The target is a hemerythrin-like domain-containing protein from the Microgenomates group.

Target sequence: MSKIFYDHLTLHEEITAKLDIQHLDPQEREELVDLIDQTLHHHVLDLILTHLPREHHADFVSRLHAAPHDLSLLDYLKTHIPDIEAKISSHAAKIKKEILSDIKKSQTHRGK

Starting nanobody, numbered sequentially along its chain: DVQLVESGGGLVQPGGSLRLSCAASGFTPSDAAMGWFRQAPGKEREFIGAIIGRFGLTYYAVSEKGRFTISRDNSKNTLYLQMNSLRPEDTAVYYCAAKENGIGLLSVGEVDYWGQGTLVTVSS

Here is the predicted structure of the unmutated complex.
Amino acid sequence: MSKIFYDHLTLHEEITAKLDIQHLDPQEREELVDLIDQTLHHHVLDLILTHLPREHHADFVSRLHAAPHDLSLLDYLKTHIPDIEAKISSHAAKIKKEILSDIKKSQTHRGK
Amino acid sequence: DVQLVESGGGLVQPGGSLRLSCAASGFTPSDAAMGWFRQAPGKEREFIGAIIGRFGLTYYAVSEKGRFTISRDNSKNTLYLQMNSLRPEDTAVYYCAAKENGIGLLSVGEVDYWGQGTLVTVSS
């Protein structure tokens, strides 16, 4: 289970709950969940870096790498990005919708 | 007009290295999800990894993580795949792929553009 400071805003478990993936081979299911998690988190991090002033990027990336679950990172972002929690939640919702659409289209074409 | 053109494939010995290039035109790579796939003879196309967003964040699906590195040069609109410690089972046609304005899952979602592929053969 991946743990990152904004997990409470992204709710990535909602994607797997909306998909009928329990019929997949356990290893295929684990790989898909991992790819969903990585994709969502990378897009959210790109959003954060887009809105965070560039002079803070190196410090943020270093702190994230050292302690990705540390909630003080969210407090740090709040001092530099107006409404960052809402931005993350809204962006995650868009990404989750697109991921769900991609997977359902893939299952319609026989689960590739 | 969007085009993806792979290059850099060829014959390489086991343990060798190879760097593939994918020249992109007709869109802004920093706004897209781009990635690499491969297809070995008789197998389905397999996702290798992707690079996304303005800041070039990368993720990988293959178990050989650490052998392959994806990078991008936005000034040249070029995506790279650095492959190290190559093995005979890495023999495949390697494809560049792009999902323009894509915020979804490149590995299983719609790919907007495919390159023609470049053959990599790993044999002694």

All structures here come from modelling, and all binding effects are predicted, not measured.

Problem: Binder Gly104, in CDR3, only grazes target Thr39, His43, Glu98 and Asp102. Is Gly104 to Thr likely to harm binding?

Solution: Yes, likely very harmful. The variant finds no reliable pose, probably because a branched side chain cannot fit so near the target's helices. The start remains the current lead.

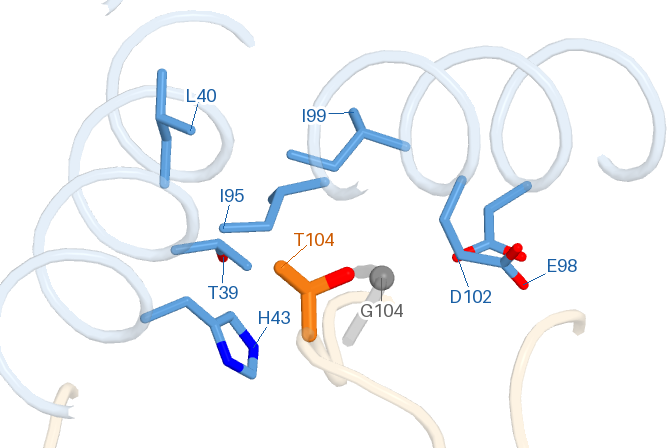
Gly104 to Thr near target Thr39, His43 and Asp102, with the old residue gray, the new orange and the target blue. These views use one predicted model apiece and draw its polar contacts as dashes; the text goes by what most predictions agree on, which may be fewer bonds.

Problem: Binder Leu105 rests against target Leu35, Ile36, Thr39, Ile99 and Ile103, while its backbone hydrogen-bonds to target Asp102. Does the Leu105 to Arg variant bind more tightly than the current lead?

Solution: No, it is predicted to bind far less tightly and is dropped. No convincing complex forms, presumably because burying a charge in this greasy patch is costly.

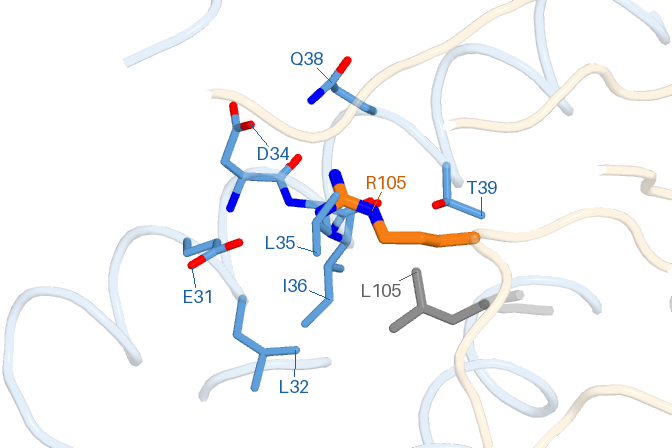
Leu105 to Arg near target Leu35, Ile36 and Thr39.

Problem: Binder Phe55, in CDR2, touches target Leu49, Thr50 and His57, with a backbone hydrogen bond to target Asp46. Evaluate Phe55 to Leu: better binder, worse binder or equivalent?

Solution: A far worse predicted binder, so Phe55 stays. The pose becomes uncertain, suggesting that leucine cannot replace the ring's broad surface.

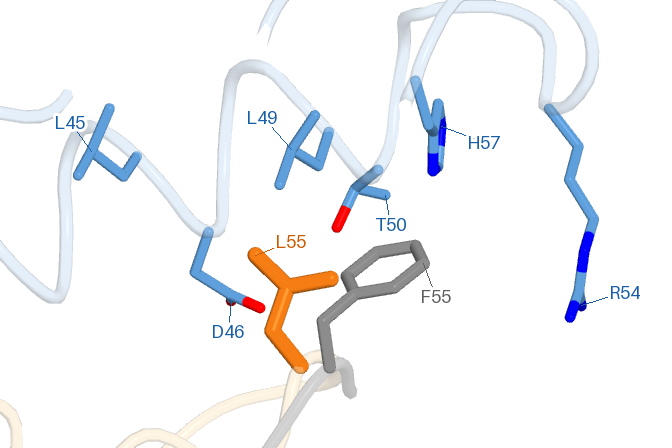
Phe55 to Leu near target Leu49, Thr50 and His57.

Problem: Binder Leu57, also in CDR2, lies against target His42, Leu45 and Asp46. Can you tell me whether Leu57 to Phe damages the interface?

Solution: No, it likely benefits binding and joins the current lead. Phe57 keeps those partners and reaches target Leu49, while binder Phe55 settles against target Asp46. The larger ring probably covers this helix more fully.

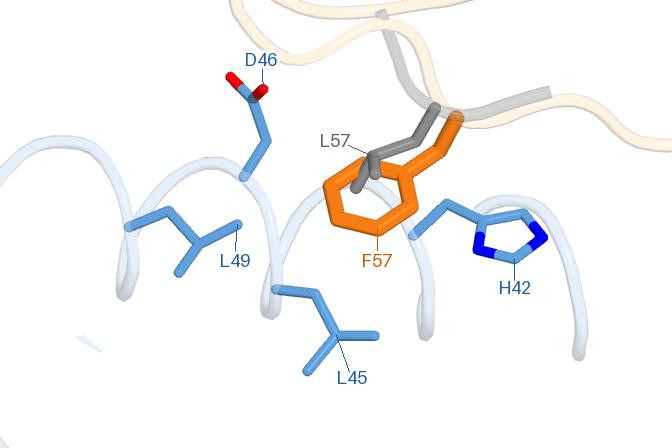
Leu57 to Phe near target His42, Leu45, Asp46 and Leu49.

Problem: Binder Gly109, in CDR3, just brushes target Asp102. Is Gly109 to Tyr likely to harm binding?

Solution: No, likely neutral, and it is not kept. Tyr109 meets target Ser106, His109 and Arg110. However, binder Val108 leaves target Ile103, and binder Glu110 approaches the similarly charged target Asp102, so gains and losses may cancel.

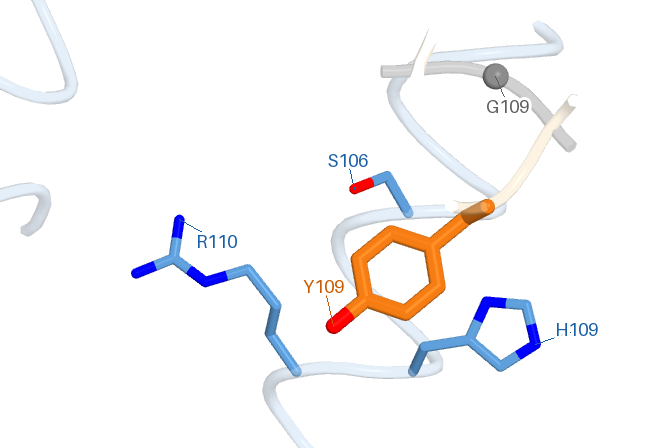
Gly109 to Tyr near target Ser106, His109 and Arg110.

Problem: With Phe57 in place, binder Leu105 contacts target Thr39, Ile99 and Ile103 and hydrogen-bonds to target Asp102. Does Leu105 to Arg tighten binding in this setting?

Solution: No, predicted binding is far weaker, and Leu105 stays. No dependable pose emerges; better CDR2 packing apparently cannot pay for a buried charge.

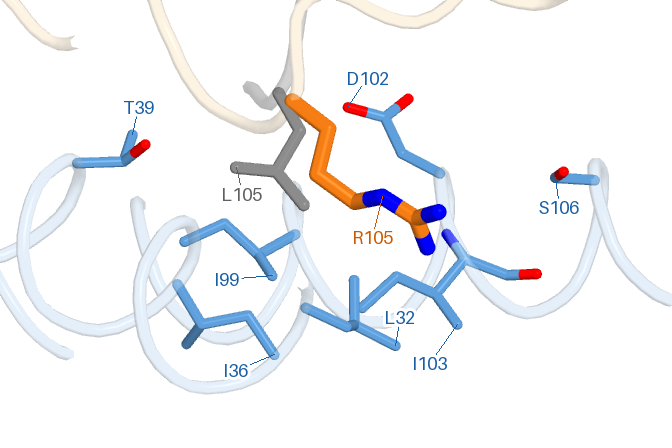
Leu105 to Arg near target Thr39, Ile99 and Ile103.

Problem: This step also changes binder Leu105, seated against target Thr39, Ile99 and Ile103. Evaluate Leu105 to Tyr: better, worse or equivalent?

Solution: A far worse binder in the model, and it is discarded. It cannot be placed with confidence. Tyrosine is uncharged, so the pocket seems to restrict size and shape too.

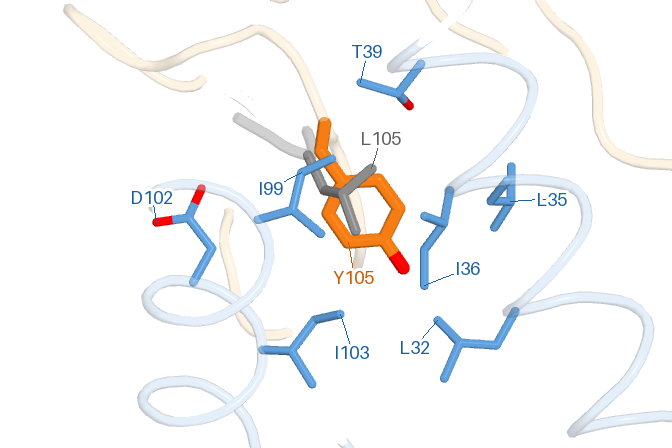
Leu105 to Tyr near target Leu35, Thr39, Ile99 and Ile103.

Problem: Binder Thr58 skims target His42, and binder Val108 touches target Asp102 and Ile103. Can you say whether Thr58 to Leu together with Val108 to Arg damages the interface?

Solution: Yes, binding likely suffers greatly, and neither swap is kept. Leu58 makes a backbone hydrogen bond to target His42, but Arg108 sits near target Arg110, and binder Asn101 loses its hydrogen bond to target Glu98. Repulsion between the arginines is plausible, though neither swap is tested alone.

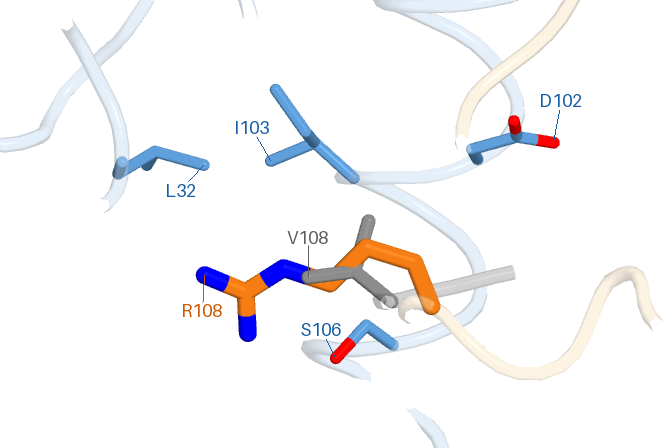
Val108 to Arg near target Asp102, Ile103 and Ser106.

Problem: Binder Gly109 has only faint contact with target Asp102. Is Gly109 to Lys likely to be harmful?

Solution: Yes, likely harmful, so glycine stays. Lys109 touches target Ser106 but forms no salt bridge. Despite some new contacts elsewhere, binder Asn101 and Gly102 lose hydrogen bonds to target Glu98 and His43, respectively, hinting at an unfavorable loop shift.

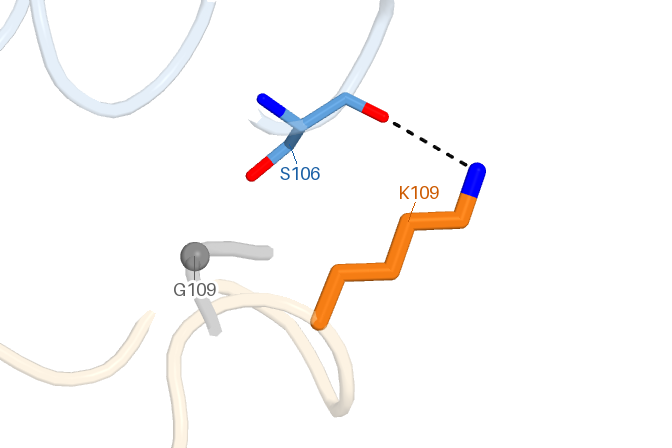
Gly109 to Lys near target Ser106.

Problem: Binder Val108 leans on target Asp102 and Ile103. Does the Val108 to Phe variant bind more tightly than the current lead?

Solution: No, it is expected to bind about as tightly, and valine stays. The ring spreads across target Leu32, Leu35, Ile103 and Ser106. The contacts do not explain why this wider reach brings no gain.

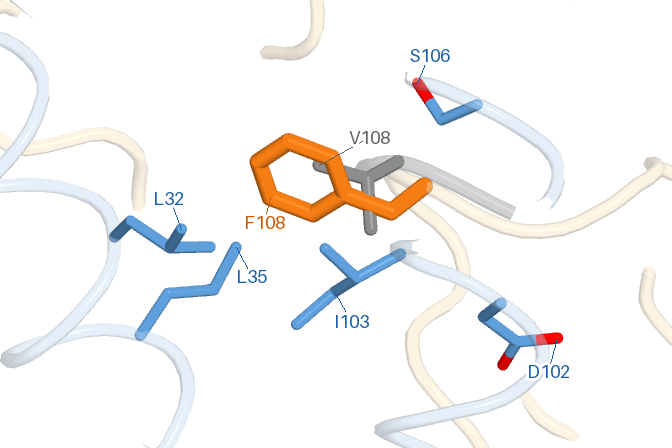
Val108 to Phe near target Leu32, Leu35, Ile103 and Ser106.

Problem: Binder Gly104 lightly touches target Thr39, His43, Glu98 and Asp102. Evaluate Gly104 to His: better, worse or equivalent?

Solution: A far worse predicted binder, and it is set aside. No trustworthy pose appears. As with threonine, crowding is the likely cause.

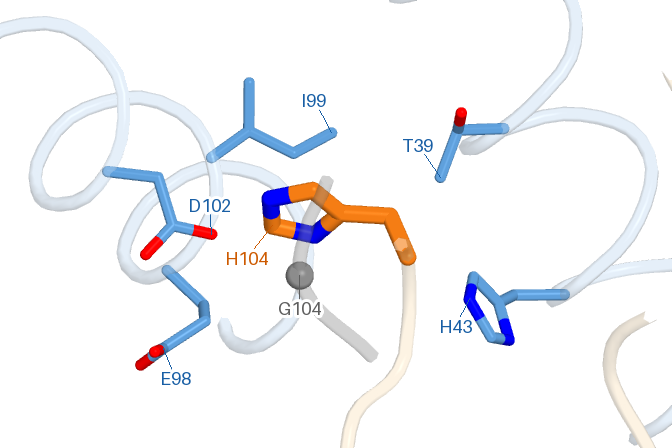
Gly104 to His near target Thr39, His43, Glu98 and Asp102.

Problem: The backbone of binder Gly102, in CDR3, hydrogen-bonds to target His43. Could you tell me whether Gly102 to Pro damages the interface?

Solution: No, binding likely holds, though the swap is not adopted. Pro102 preserves that bond, so the loop apparently tolerates a rigid residue here without profiting from it.

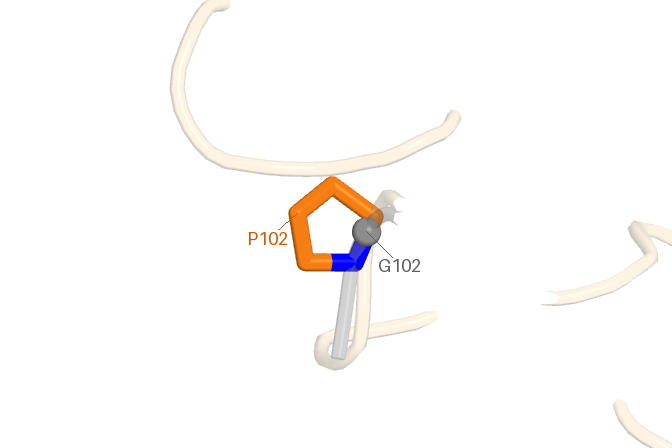
Gly102 to Pro, with no target residue near enough to draw.

Problem: Binder Ile103 sits against target His43, Lys94, Ile95 and Glu98. Is Ile103 to Leu likely to harm binding?

Solution: No, likely beneficial, and it joins Phe57 in the current lead. Leu103 still meets target His43 and Glu98 and now reaches target His91. Moving the branch point away from the backbone may improve the fit between the helices.

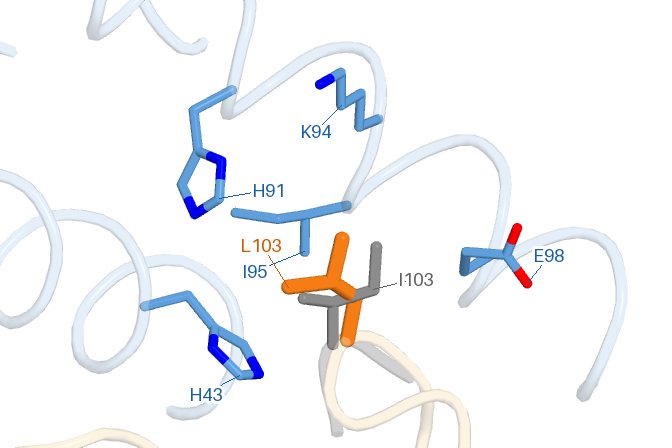
Binder Ile103 to Leu near target His43, His91, Ile95 and Glu98.

Problem: Binder Phe57 covers target His42, Leu45 and Asp46. Does the Phe57 to Arg variant bind more tightly than the current lead?

Solution: No, far less tightly by prediction, so Phe57 stays. The model finds no settled pose. Although target Asp46 offers an opposite charge, this spot seems to need the nonpolar packing of leucine or phenylalanine.

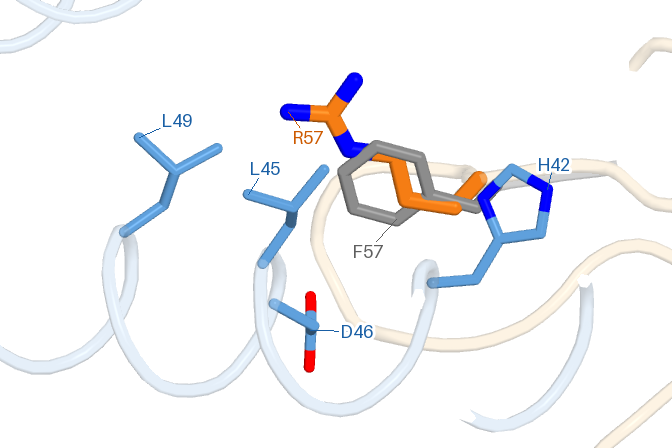
Phe57 to Arg near target His42, Leu45, Asp46 and Leu49.

Problem: Now next to Leu103, binder Gly104 grazes target Thr39, Glu98 and Asp102. Evaluate Gly104 to Leu: better, worse or equivalent?

Solution: A far worse computed binder, and it is dropped. No credible complex results, suggesting that even a hydrophobic side chain lacks room.

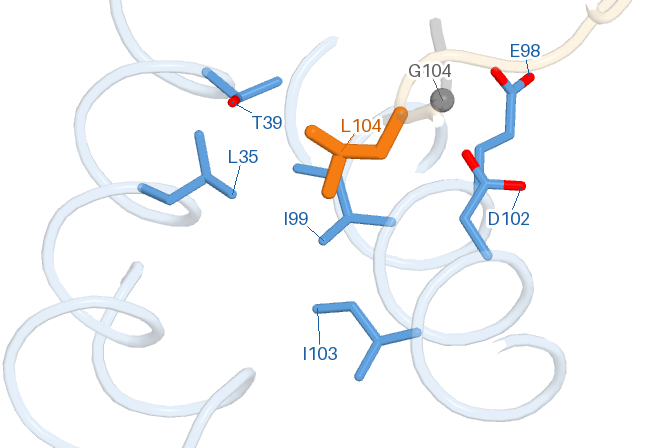
Gly104 to Leu near target Thr39, Glu98, Ile99 and Asp102.

Problem: Binder Gly104 brushes target Thr39 and the acidic target residues Glu98 and Asp102. Can you tell me whether Gly104 to Arg damages the interface?

Solution: Yes, binding likely suffers severely, and glycine remains. The pose is again unresolved. Space, or a backbone shape that glycine adopts easily, probably matters more than complementary charge.

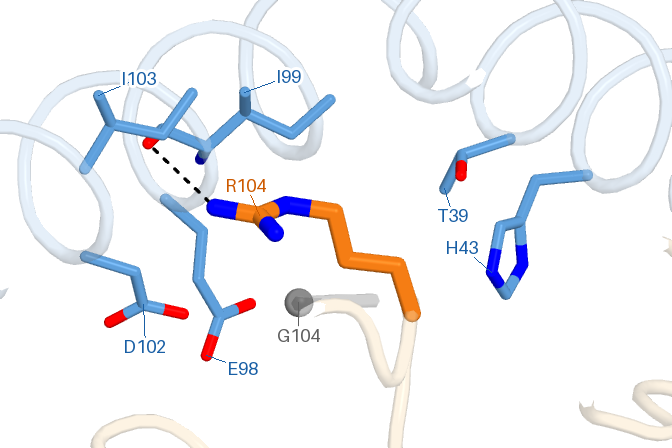
Gly104 to Arg near target Thr39, His43, Glu98 and Asp102.

Problem: In the current lead, binder Leu105 nestles among target Leu35, Thr39, Ile99 and Ile103, still hydrogen-bonded to target Asp102. Is Leu105 to Arg likely to be harmful here?

Solution: Yes, likely very harmful, and it is not kept. Once more there is no reliable pose, consistent with a pocket unsuited to a long, charged side chain.

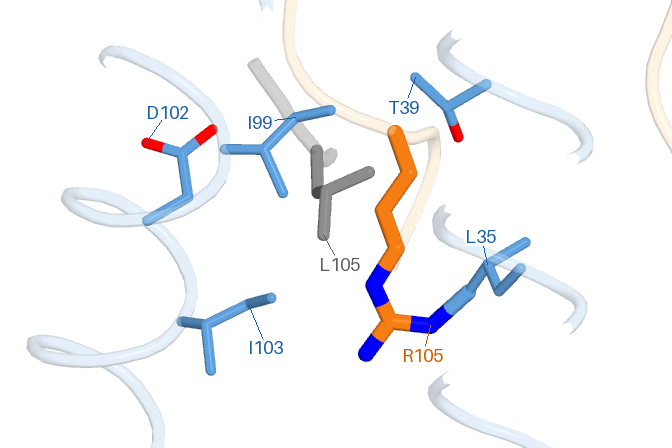
Leu105 to Arg near target Leu35, Thr39, Ile99 and Ile103.

Problem: In CDR3, binder Ser107 hardly reaches target Leu35, and binder Glu110 has no lasting target contact. Does the variant with Ser107 to Leu and Glu110 to Ser bind more tightly than the current lead?

Solution: Yes, it is predicted to bind more tightly, and both swaps are kept. Leu107 rests on target Ile103 and Ser106, and Ser110 touches target Asp102. Binder Tyr59 gains a hydrogen bond to target Thr39, while binder Val108 leaves target Ile103. Added nonpolar surface and less negative charge near target Asp102 may both help, but this step cannot separate them.

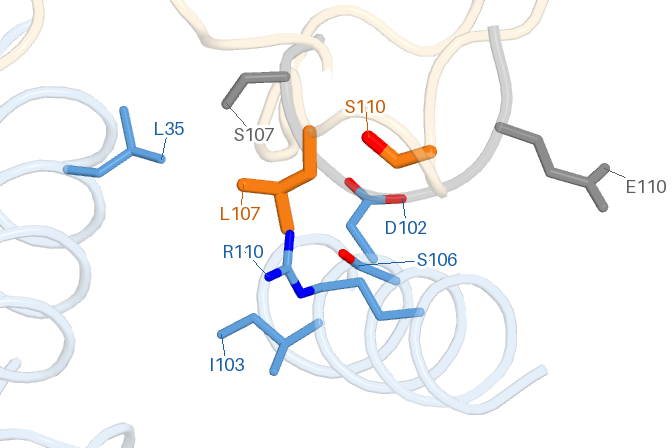
Ser107 to Leu and Glu110 to Ser near target Asp102, Ile103 and Ser106.

The best design overall carries Leu57 to Phe, Ile103 to Leu, Ser107 to Leu and Glu110 to Ser. It is predicted to bind far better than the start, with moderate confidence in its modelled interface.

Final sequence: DVQLVESGGGLVQPGGSLRLSCAASGFTPSDAAMGWFRQAPGKEREFIGAIIGRFGFTYYAVSEKGRFTISRDNSKNTLYLQMNSLRPEDTAVYYCAAKENGLGLLLVGSVDYWGQGTLVTVSS

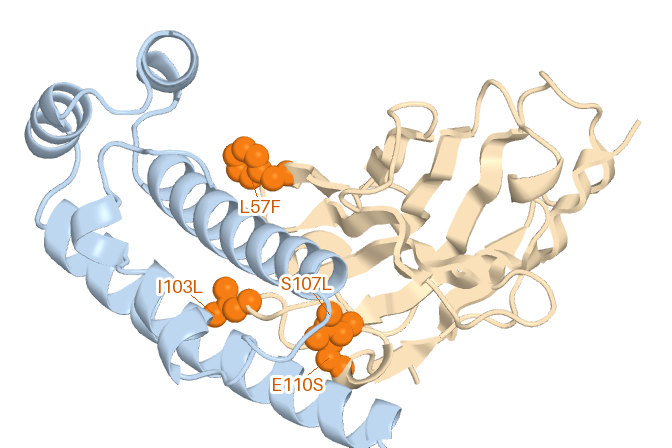
The final complex, with the target pale blue, the binder pale orange and the changed side chains as orange spheres.

The predictions favor well-fitted nonpolar side chains laid along the target's helices. In binder CDR2, that means aromatic rings at 55 and 57, around target Leu45 and Leu49. In CDR3, it means leucine at 103 near target His43 and His91, glycine at 104, and leucine at 105 in the pocket lined by target Leu35, Ile99 and Ile103. Binder Leu107 and Ser110 are favored as a pair. Polar contacts flank this core, including hydrogen bonds from binder Tyr59 to target Thr39 and binder Asn101 to target Glu98, and a salt bridge from binder Lys99 to target Asp102.

In the binder, the predictions argue against adding a side chain at 104, arginine or tyrosine at 105, leucine at 55, positive charge at 57 or 109, and Leu58 combined with Arg108. Aromatic rings at 108 or 109 touch more of the target but bring no predicted gain.